Reshaping a Minibinder Against a Metal-Dependent Hydrolase

A protein surface that mixes oily side chains with exposed backbone and charged groups poses two problems at once. A binder must cover the nonpolar parts closely, and it must replace the hydrogen bonds to water that any polar group loses on burial. Here the surface belongs to a metal-dependent hydrolase from Labilithrix luteola, and the partner is an 82-residue minibinder. All the structures and binding effects described below are computed, not measured.

The target sequence, which may be one domain of the enzyme, is: MVDLTHTLSPEFPFLPVEGKTFPFRSSPIATIKGDGVYANRWELTEHVGTHLDAPCHFAEGAMAIEAIPLETLFVPLAVVSIAERVATNPDTTLGAGDLMRWEKDHGEIPARAAVFLHTGWDVRTKEPGAFVNMDGAKTMRFPGFSDKAIEFLLGRRSISGIGIDTLSIDPGRDKEYAVHKELFRAGKWAVECVANLSRVPATGAFVFVAPVKVAGASGAPARIVAVW

The starting binder is: SKEERAERARRIYRRSGPKNTVAELQPAVAELKALYAEDPNSLDIQLALGVILLYRNVARERLAREIAEGRAEPRPDDFRDR

In silico complex, binder last:
């Protein structure tokens, strides 16, 4: 069993959107010494830390987080790795060819499965700026899914959702959010900032994705666990 | 048949729990993996296997504590995933 969840803290990297996103914040509202109970107030955007994105994040009127069917959140897990390619090219993407090769080695991705992309990026959360990996032109440089990979998963398979160990299912340099748009129009969920995928076998695992159930939310922090 | 496999998976699930030992759960895991290999798209088989794997992890954590405390000895297959 492996915890696929990063510890959320004020230092945890977040997707920079000027005037909109901000780091996780926590402040005390009570202490055991002063009040007999310990409690904090949290302030966060919906899409921070290891988190789930609901379809309404990019598709108007689509499913919000509290409406995601529970049977899509406890599912078979396929872990597909491109970490070797990422080591020499951070802009690389998962292609349909990578998925076809994976299936030759491990069998067809089963119905209701989640497909998690292992890039090795999760180790970068501990060094300032390394996870976002912004260049001098304010372009983020990290891997993601390609359009063709999503077309394959939606058109040829029957998945519940996808996941990635970077900030986004789209490559960092994609300003059009093509993968987000296509996936969420199809009613599938996504998880981002996944941890420890190198410790999960390619096939034979199951994943439990447990987001905070917030009415009308387009995303929430999630505890994610793989078992095999 | 598909229905027979699904019913077998449900039967294994109903008689298993988090209090079972690793030794009791390993045959259940093996049978569910065989059913899963025959019908990987079955909801009943997927759910049963996922839950029984979770029970085995709980049992393994309990066994590991007992071994560390000198109250049990590991068996060859206790921590094998096959």
């Amino acid at each position: 069993m492996v915890d696929l969840t990063h510890t959320l803290s004020p230092e945890f990297p977040f997707l920079p959107v000027e005037g909109k996103t901000f780091p996780f914040r926590s402040s005390p509202i009570a202490t055991i010494k002063g009040d007999g109970v310990y409690a904090n107030r949290w302030e966060l955007t919906e899409h921070v830390g290891t988190h789930l994105d609901a379809p309404c994040h990019f598709a108007e009127g689509a499913m919000a987080i509290e409406a995601i069917p529970l049977e899509t959140l406890f599912v078979p897990l396929a872990v597909v790795s491109i970490a070797e390619r990422v080591a020499t090219n951070p802009d690389t993407t998962l292609g349909a060819g990578d998925l076809m090769r994976w299936e030759k080695d491990h069998g067809e991705i089963p119905a209701r499965a989640a497909v998690f992309l292992h890039t090795g990026w999760d180790v970068r959360t501990k060094e300032p700026g390394a996870f976002v990996n912004m260049d001098g032109a304010k372009t983020m440089r990290f891997p993601g899914f390609s359009d063709k990979a999503i077309e394959f998963l939606l058109g040829r398979r029957s998945i519940s959702g996808i996941g990635i160990d970077t900030l986004s299912i789209d490559p960092g340099r994609d300003k059009e959010y093509a993968v987000h748009k296509e996936l969420f129009r199809a009613g599938k969920w996504a998880v981002e900032c996944v941890a420890n995928l190198s410790r999960v076998p390619a096939t034979g695992a199951f994943v439990f994705v447990a987001p905070v159930k917030v009415a009308g939310a387009s995303g929430a922090p999630a505890r994610i666990v793989a078992v095999w | 048949s598909k229905e027979e496999r699904a019913e077998r998976a449900r039967r294994i699930y109903r008689r298993s729990g988090p209090k079972n030992t690793v030794a009791e759960l390993q045959p259940a895991v093996a049978e569910l993996k065989a059913l899963y290999a025959e019908d990987p798209n079955s909801l009943d088989i997927q759910l049963a296997l996922g839950v029984i794997l979770l029970y085995r992890n709980v049992a393994r954590e309990r066994l590991a504590r007992e071994i560390a405390e000198g109250r049990a000895e590991p068996r060859p297959d206790d921590f094998r995933d096959r």

The binder meets the target mainly through its third helix, which holds every edited position unless another location is given. Each variant is made from, and compared with, the best design so far, called the baseline.

The first variant changes R to K at position 56 and N to L at position 57. In the baseline, R56 hydrogen-bonds to the backbone of target W228, while N57 rests against target M1 and bonds to its backbone. The variant is predicted to associate less readily, and it has no reliable bound structure. Leucine's side chain cannot form hydrogen bonds and lysine has less reach than arginine, so either edit could be responsible.

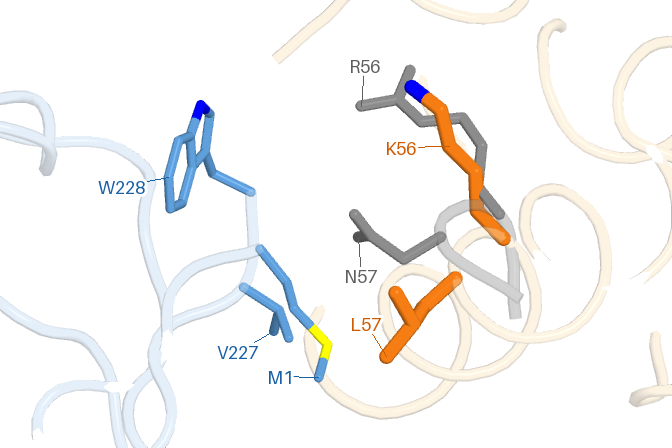
R to K at position 56 and N to L at position 57 near target M1, V227 and W228, with old side chains gray, new ones orange and target residues blue. Here and below, any dashes link polar atoms that lie close in one sampled model; a bond that most other predictions lack is treated as absent in the text.

Next come L to F at position 49 and L to W at position 54. L49 lies against target F206, and L54 only grazes target M1 and V227. Predicted affinity improves, and both edits enter the baseline. F49 keeps the same partner, whereas W54 spreads across target M1, F208, V225 and V227. The broad indole ring plausibly covers nonpolar surface that leucine cannot reach, although the paired edits cannot be credited separately.

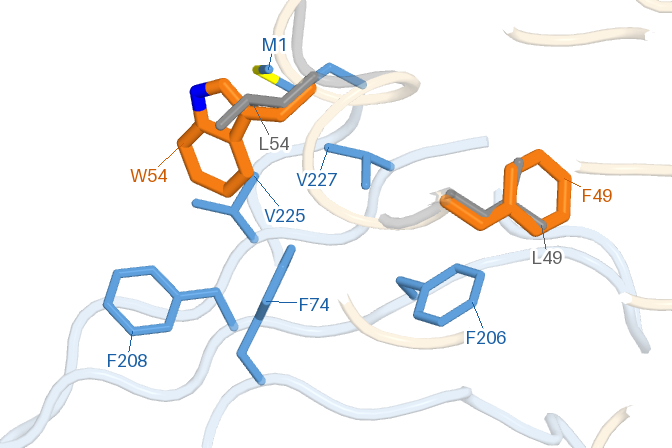
L to F at position 49 and L to W at position 54, with target M1, F74, F206, F208, V225 and V227.

Another variant combines Q to D at position 46 with L to M at position 53. Q46 sits against target P76 and hydrogen-bonds to both R112 and the backbone of A111; L53 contacts target F206 and W228. The interface is predicted to bind far worse, and no dependable arrangement emerges. Aspartate is shorter than glutamine and lacks its hydrogen-bond donor, which may outweigh any attraction to the arginine. The flexible methionine could also contribute.

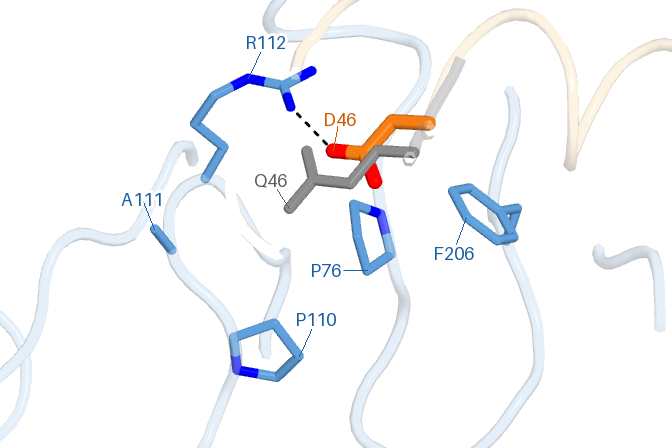
Q to D at position 46, with target P76, A111, R112 and F206.

The binder is then altered by L to E at position 43 and G to K at position 50. L43 leans on target R112, and G50 lies just within reach of target F74, F206 and V227. The computed grip loosens greatly, leaving the placement uncertain. A long, charged lysine probably fits poorly where glycine lets the helix approach nonpolar residues, but the glutamate's share is unknown.

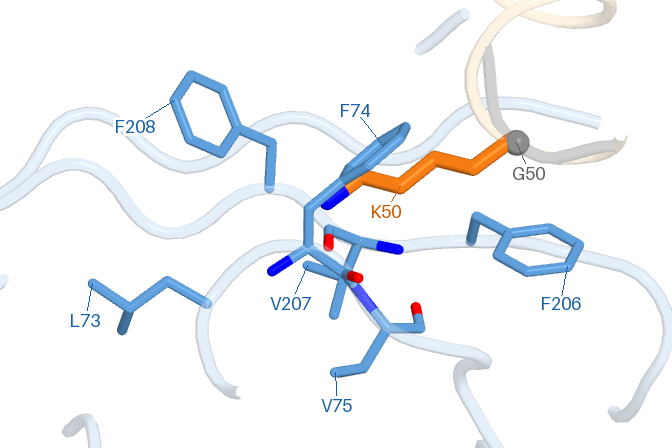
G to K at position 50, overlaid on the earlier design's pose, with target F74, F206 and F208.

Consider L to H at position 53 together with R to I at position 60. L53 contacts target F206 and W228, while R60 merely brushes W228. This is predicted to be a much poorer binder than the baseline, again without a trustworthy complex. A polar imidazole may be a poor substitute for leucine against aromatic rings, though the second edit clouds that inference.

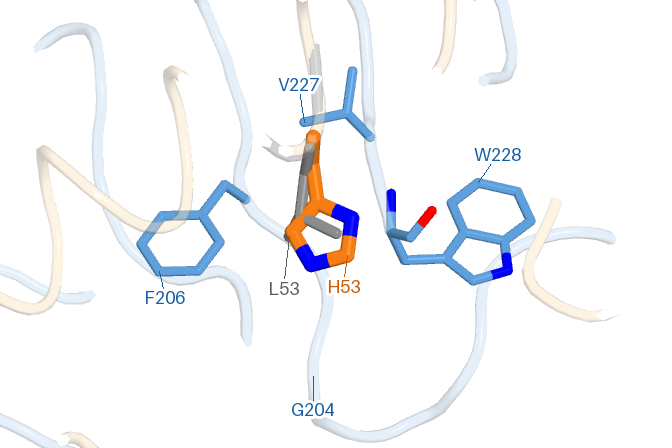
L to H at position 53, overlaid on the earlier design's pose, with target F206, V227 and W228.

The next edit is L to Y at position 43, where leucine's partner is target R112. It yields a far tighter predicted binder and is carried forward. Y43 contacts both R112 and E71 of the target, and binder N57 gains a hydrogen bond to the backbone of target W228. Tyrosine likely suits this charged edge because it offers a flat face to arginine and a polar tip that tolerates water.

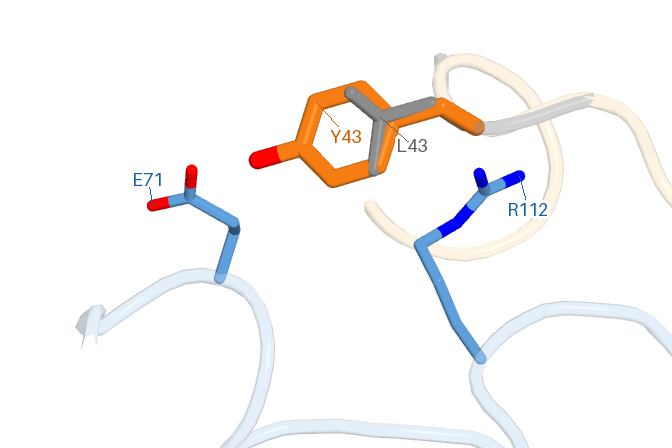
L to Y at position 43, with target E71 and R112.

The following variant has R to M at position 56 and N to E at position 57. R56 now only skims target W228, while N57 bonds to the backbones of target M1 and W228. Association is predicted to be less favorable. M56 finds no stable partner, E57 keeps its contacts with M1 but lacks the W228 bond, and binder W54 loses a baseline contact with target F74. The loss of asparagine's two-way link is a plausible cause.

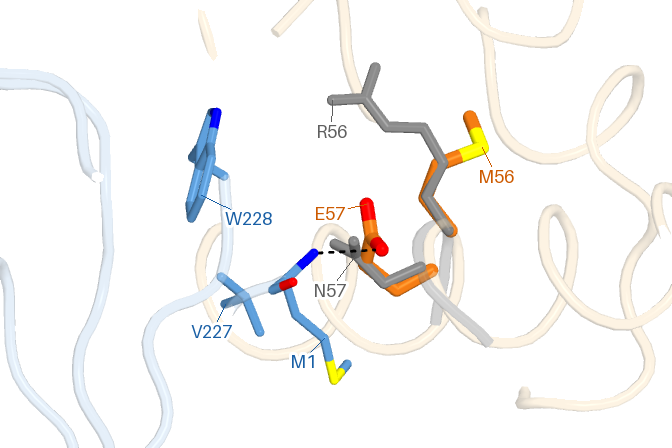
R to M at position 56 and N to E at position 57, with target M1, V227 and W228.

Now Q to N at position 46 is paired with L to I at position 47. Q46 engages target P76, A111 and R112, whereas L47 hardly meets target F74. Predicted affinity falls sharply, and the binder cannot be placed reliably. Asparagine retains the amide but holds it one carbon closer to the helix, perhaps too far from the target loop. The branched isoleucine may also disturb the helix.

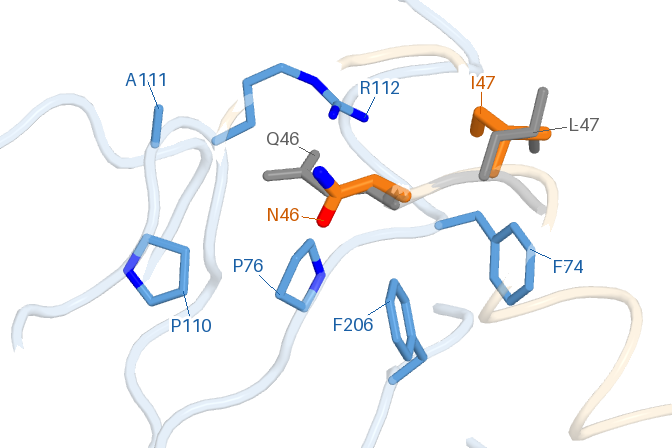
Q to N at position 46 and L to I at position 47, with target F74, P76, A111 and R112.

A single edit follows, N to Q at position 57, lengthening the side chain that links target M1 and W228. The modelled interface binds worse. Q57 keeps its contacts with M1 but misses the W228 backbone, even as binder L53 picks up target V227. Since glutamate misses the same bond, the shorter amide appears to have the geometry this spot needs.

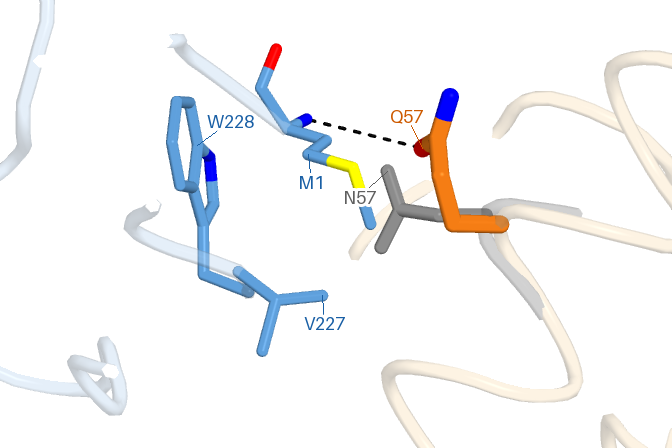
N to Q at position 57, with target M1, V227 and W228.

The binder next receives F to L at position 49, restoring the original residue, and D to N at position 81, in a loop near its end. F49 rests on target F206, and D81 is at the fringe of target W228. The predicted grip tightens, so both edits join the baseline. The new residues make the same contacts as the old, leaving the gain unexplained. An aromatic ring at position 49 is evidently dispensable.

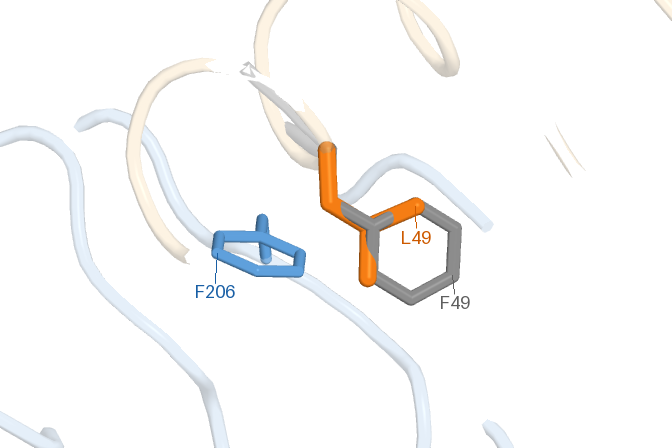
F to L at position 49, with target F206.

Then come Y to W at position 36, in the second helix, and W to V at position 54. Y36 lightly touches target P76 and P110; W54 covers target M1, F74, F208, V225 and V227. The result is predicted to be a much poorer binder. W36 settles against target P76 and F206, but V54 retains only V227, and binder N57 loses its bond to target W228. Valine probably leaves too much of the nonpolar patch uncovered for gains elsewhere to compensate.

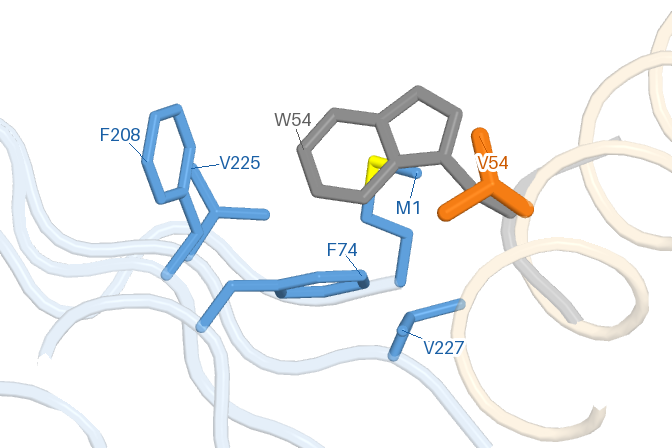
W to V at position 54, with target M1, F74, F208, V225 and V227.

A further variant carries R to F at position 56 and N to D at position 81. Both old residues make only glancing contact with target W228. These edits yield a looser predicted binder. F56 has no lasting partner, D81 remains marginal, and binder Y36 gains target F206. The contacts offer little explanation, although both comparisons at position 81 are consistent with a preference for the neutral amide.

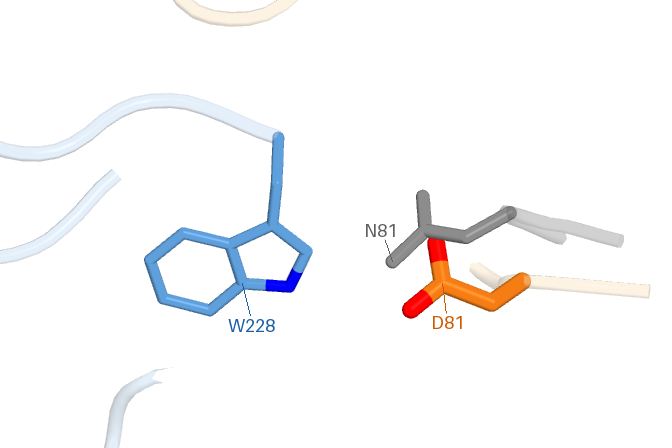
N to D at position 81, with target W228.

The edit N to I at position 41 falls in the loop before the third helix. N41 touches target A111 and bonds to its backbone, while its own backbone bonds to target R112. The variant is predicted to associate far less readily. I41 still touches A111, but both hydrogen bonds disappear, and binder L47 and V51 gain contact with target F74. Extra nonpolar contact apparently cannot replace this polar anchor.

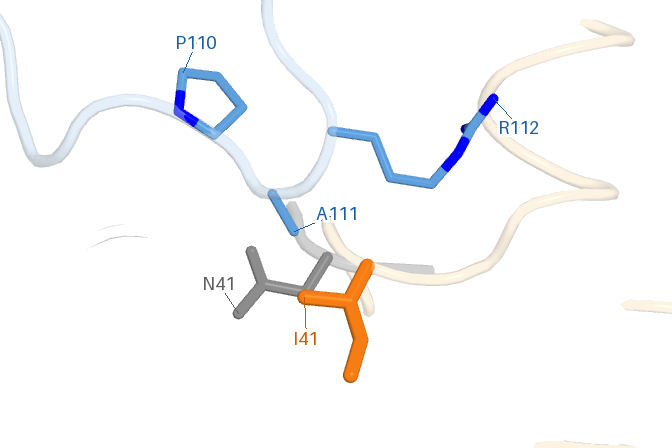
N to I at position 41, with target P110, A111 and R112.

Another lone edit is L to K at position 49, where leucine lies on target F206. Computed affinity is severely compromised. K49 still reaches F206 and binder Q46 now touches it too, but binder L53 loses it. Leucine and phenylalanine are both tolerated here, so the likely trouble is a charge brought to a nonpolar contact.

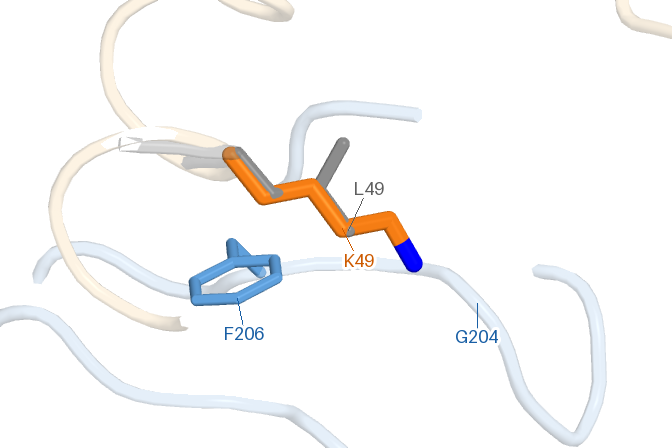
L to K at position 49, with target G204 and F206.

The next pairing is Q to N at position 46 with L to Q at position 53. Q46 holds target P76, A111 and R112, and L53 meets target F206 and W228. The interface is predicted to bind far worse, with no credible bound arrangement. A shortened amide at one position and a polar group against aromatic rings at the other are both plausible causes.

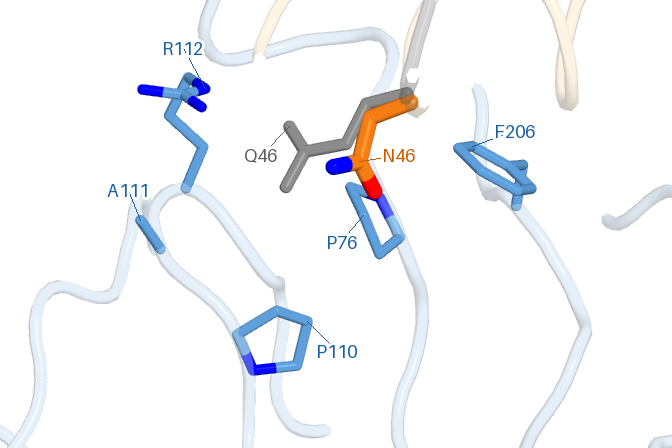
Q to N at position 46, overlaid on the earlier design's pose, with target P76, A111, R112 and F206.

The binder is also altered by Q to M at position 46 and E to Q at position 61. Q46 bonds to target A111 and R112 beside P76, while E61 just grazes target M1. The predicted grip loosens greatly. M46 lies against target P76, R112 and F206 without hydrogen bonds, binder N41 loses its hold on target A111, and Q61 stays peripheral. Together with the shorter replacements, this suggests that position 46 needs both glutamine's length and its amide.

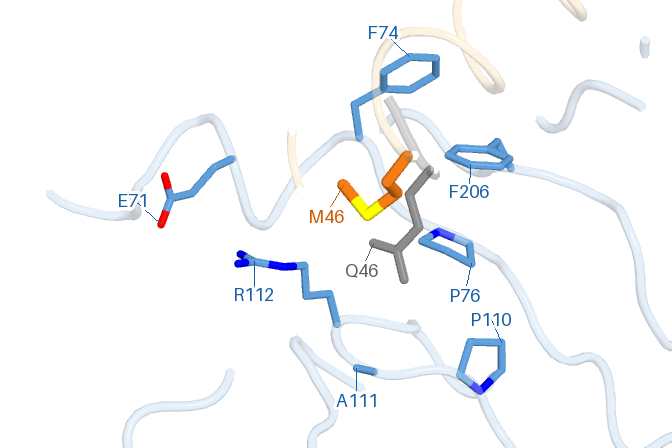
Q to M at position 46, with target P76, A111, R112 and F206.

The best design overall carries L to Y at position 43, L to W at position 54 and D to N at position 81. It is predicted to bind far better than the starting design, through a confidently modelled interface.

Its sequence is: SKEERAERARRIYRRSGPKNTVAELQPAVAELKALYAEDPNSYDIQLALGVILWYRNVARERLAREIAEGRAEPRPDDFRNR

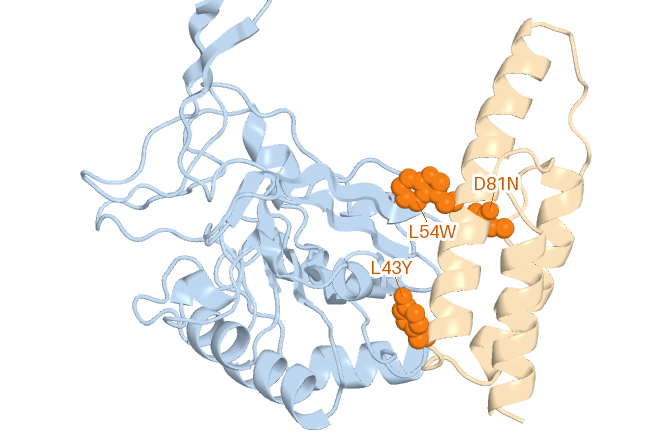
The final complex, with the target pale blue, the binder pale orange and side chains that differ from the start as orange spheres.

The predictions favor a nonpolar center held between precisely placed amides. At the center, they favor a large aromatic residue at binder position 54 to cover target M1, F74, F208, V225 and V227, with leucines at positions 49 and 53 against target F206. On one side, binder N41 and Q46 bond to the target's A111 and R112 loop, and Y43 meets target E71 and R112. On the other, binder N57 bridges the backbones of target M1 and W228.

The predictions disfavor a charge at position 49, a nonpolar replacement at position 41 and a longer amide at position 57. Paired edits also argue, less conclusively, against shrinking W54, replacing Q46 or L53, and putting a large charged side chain in place of G50.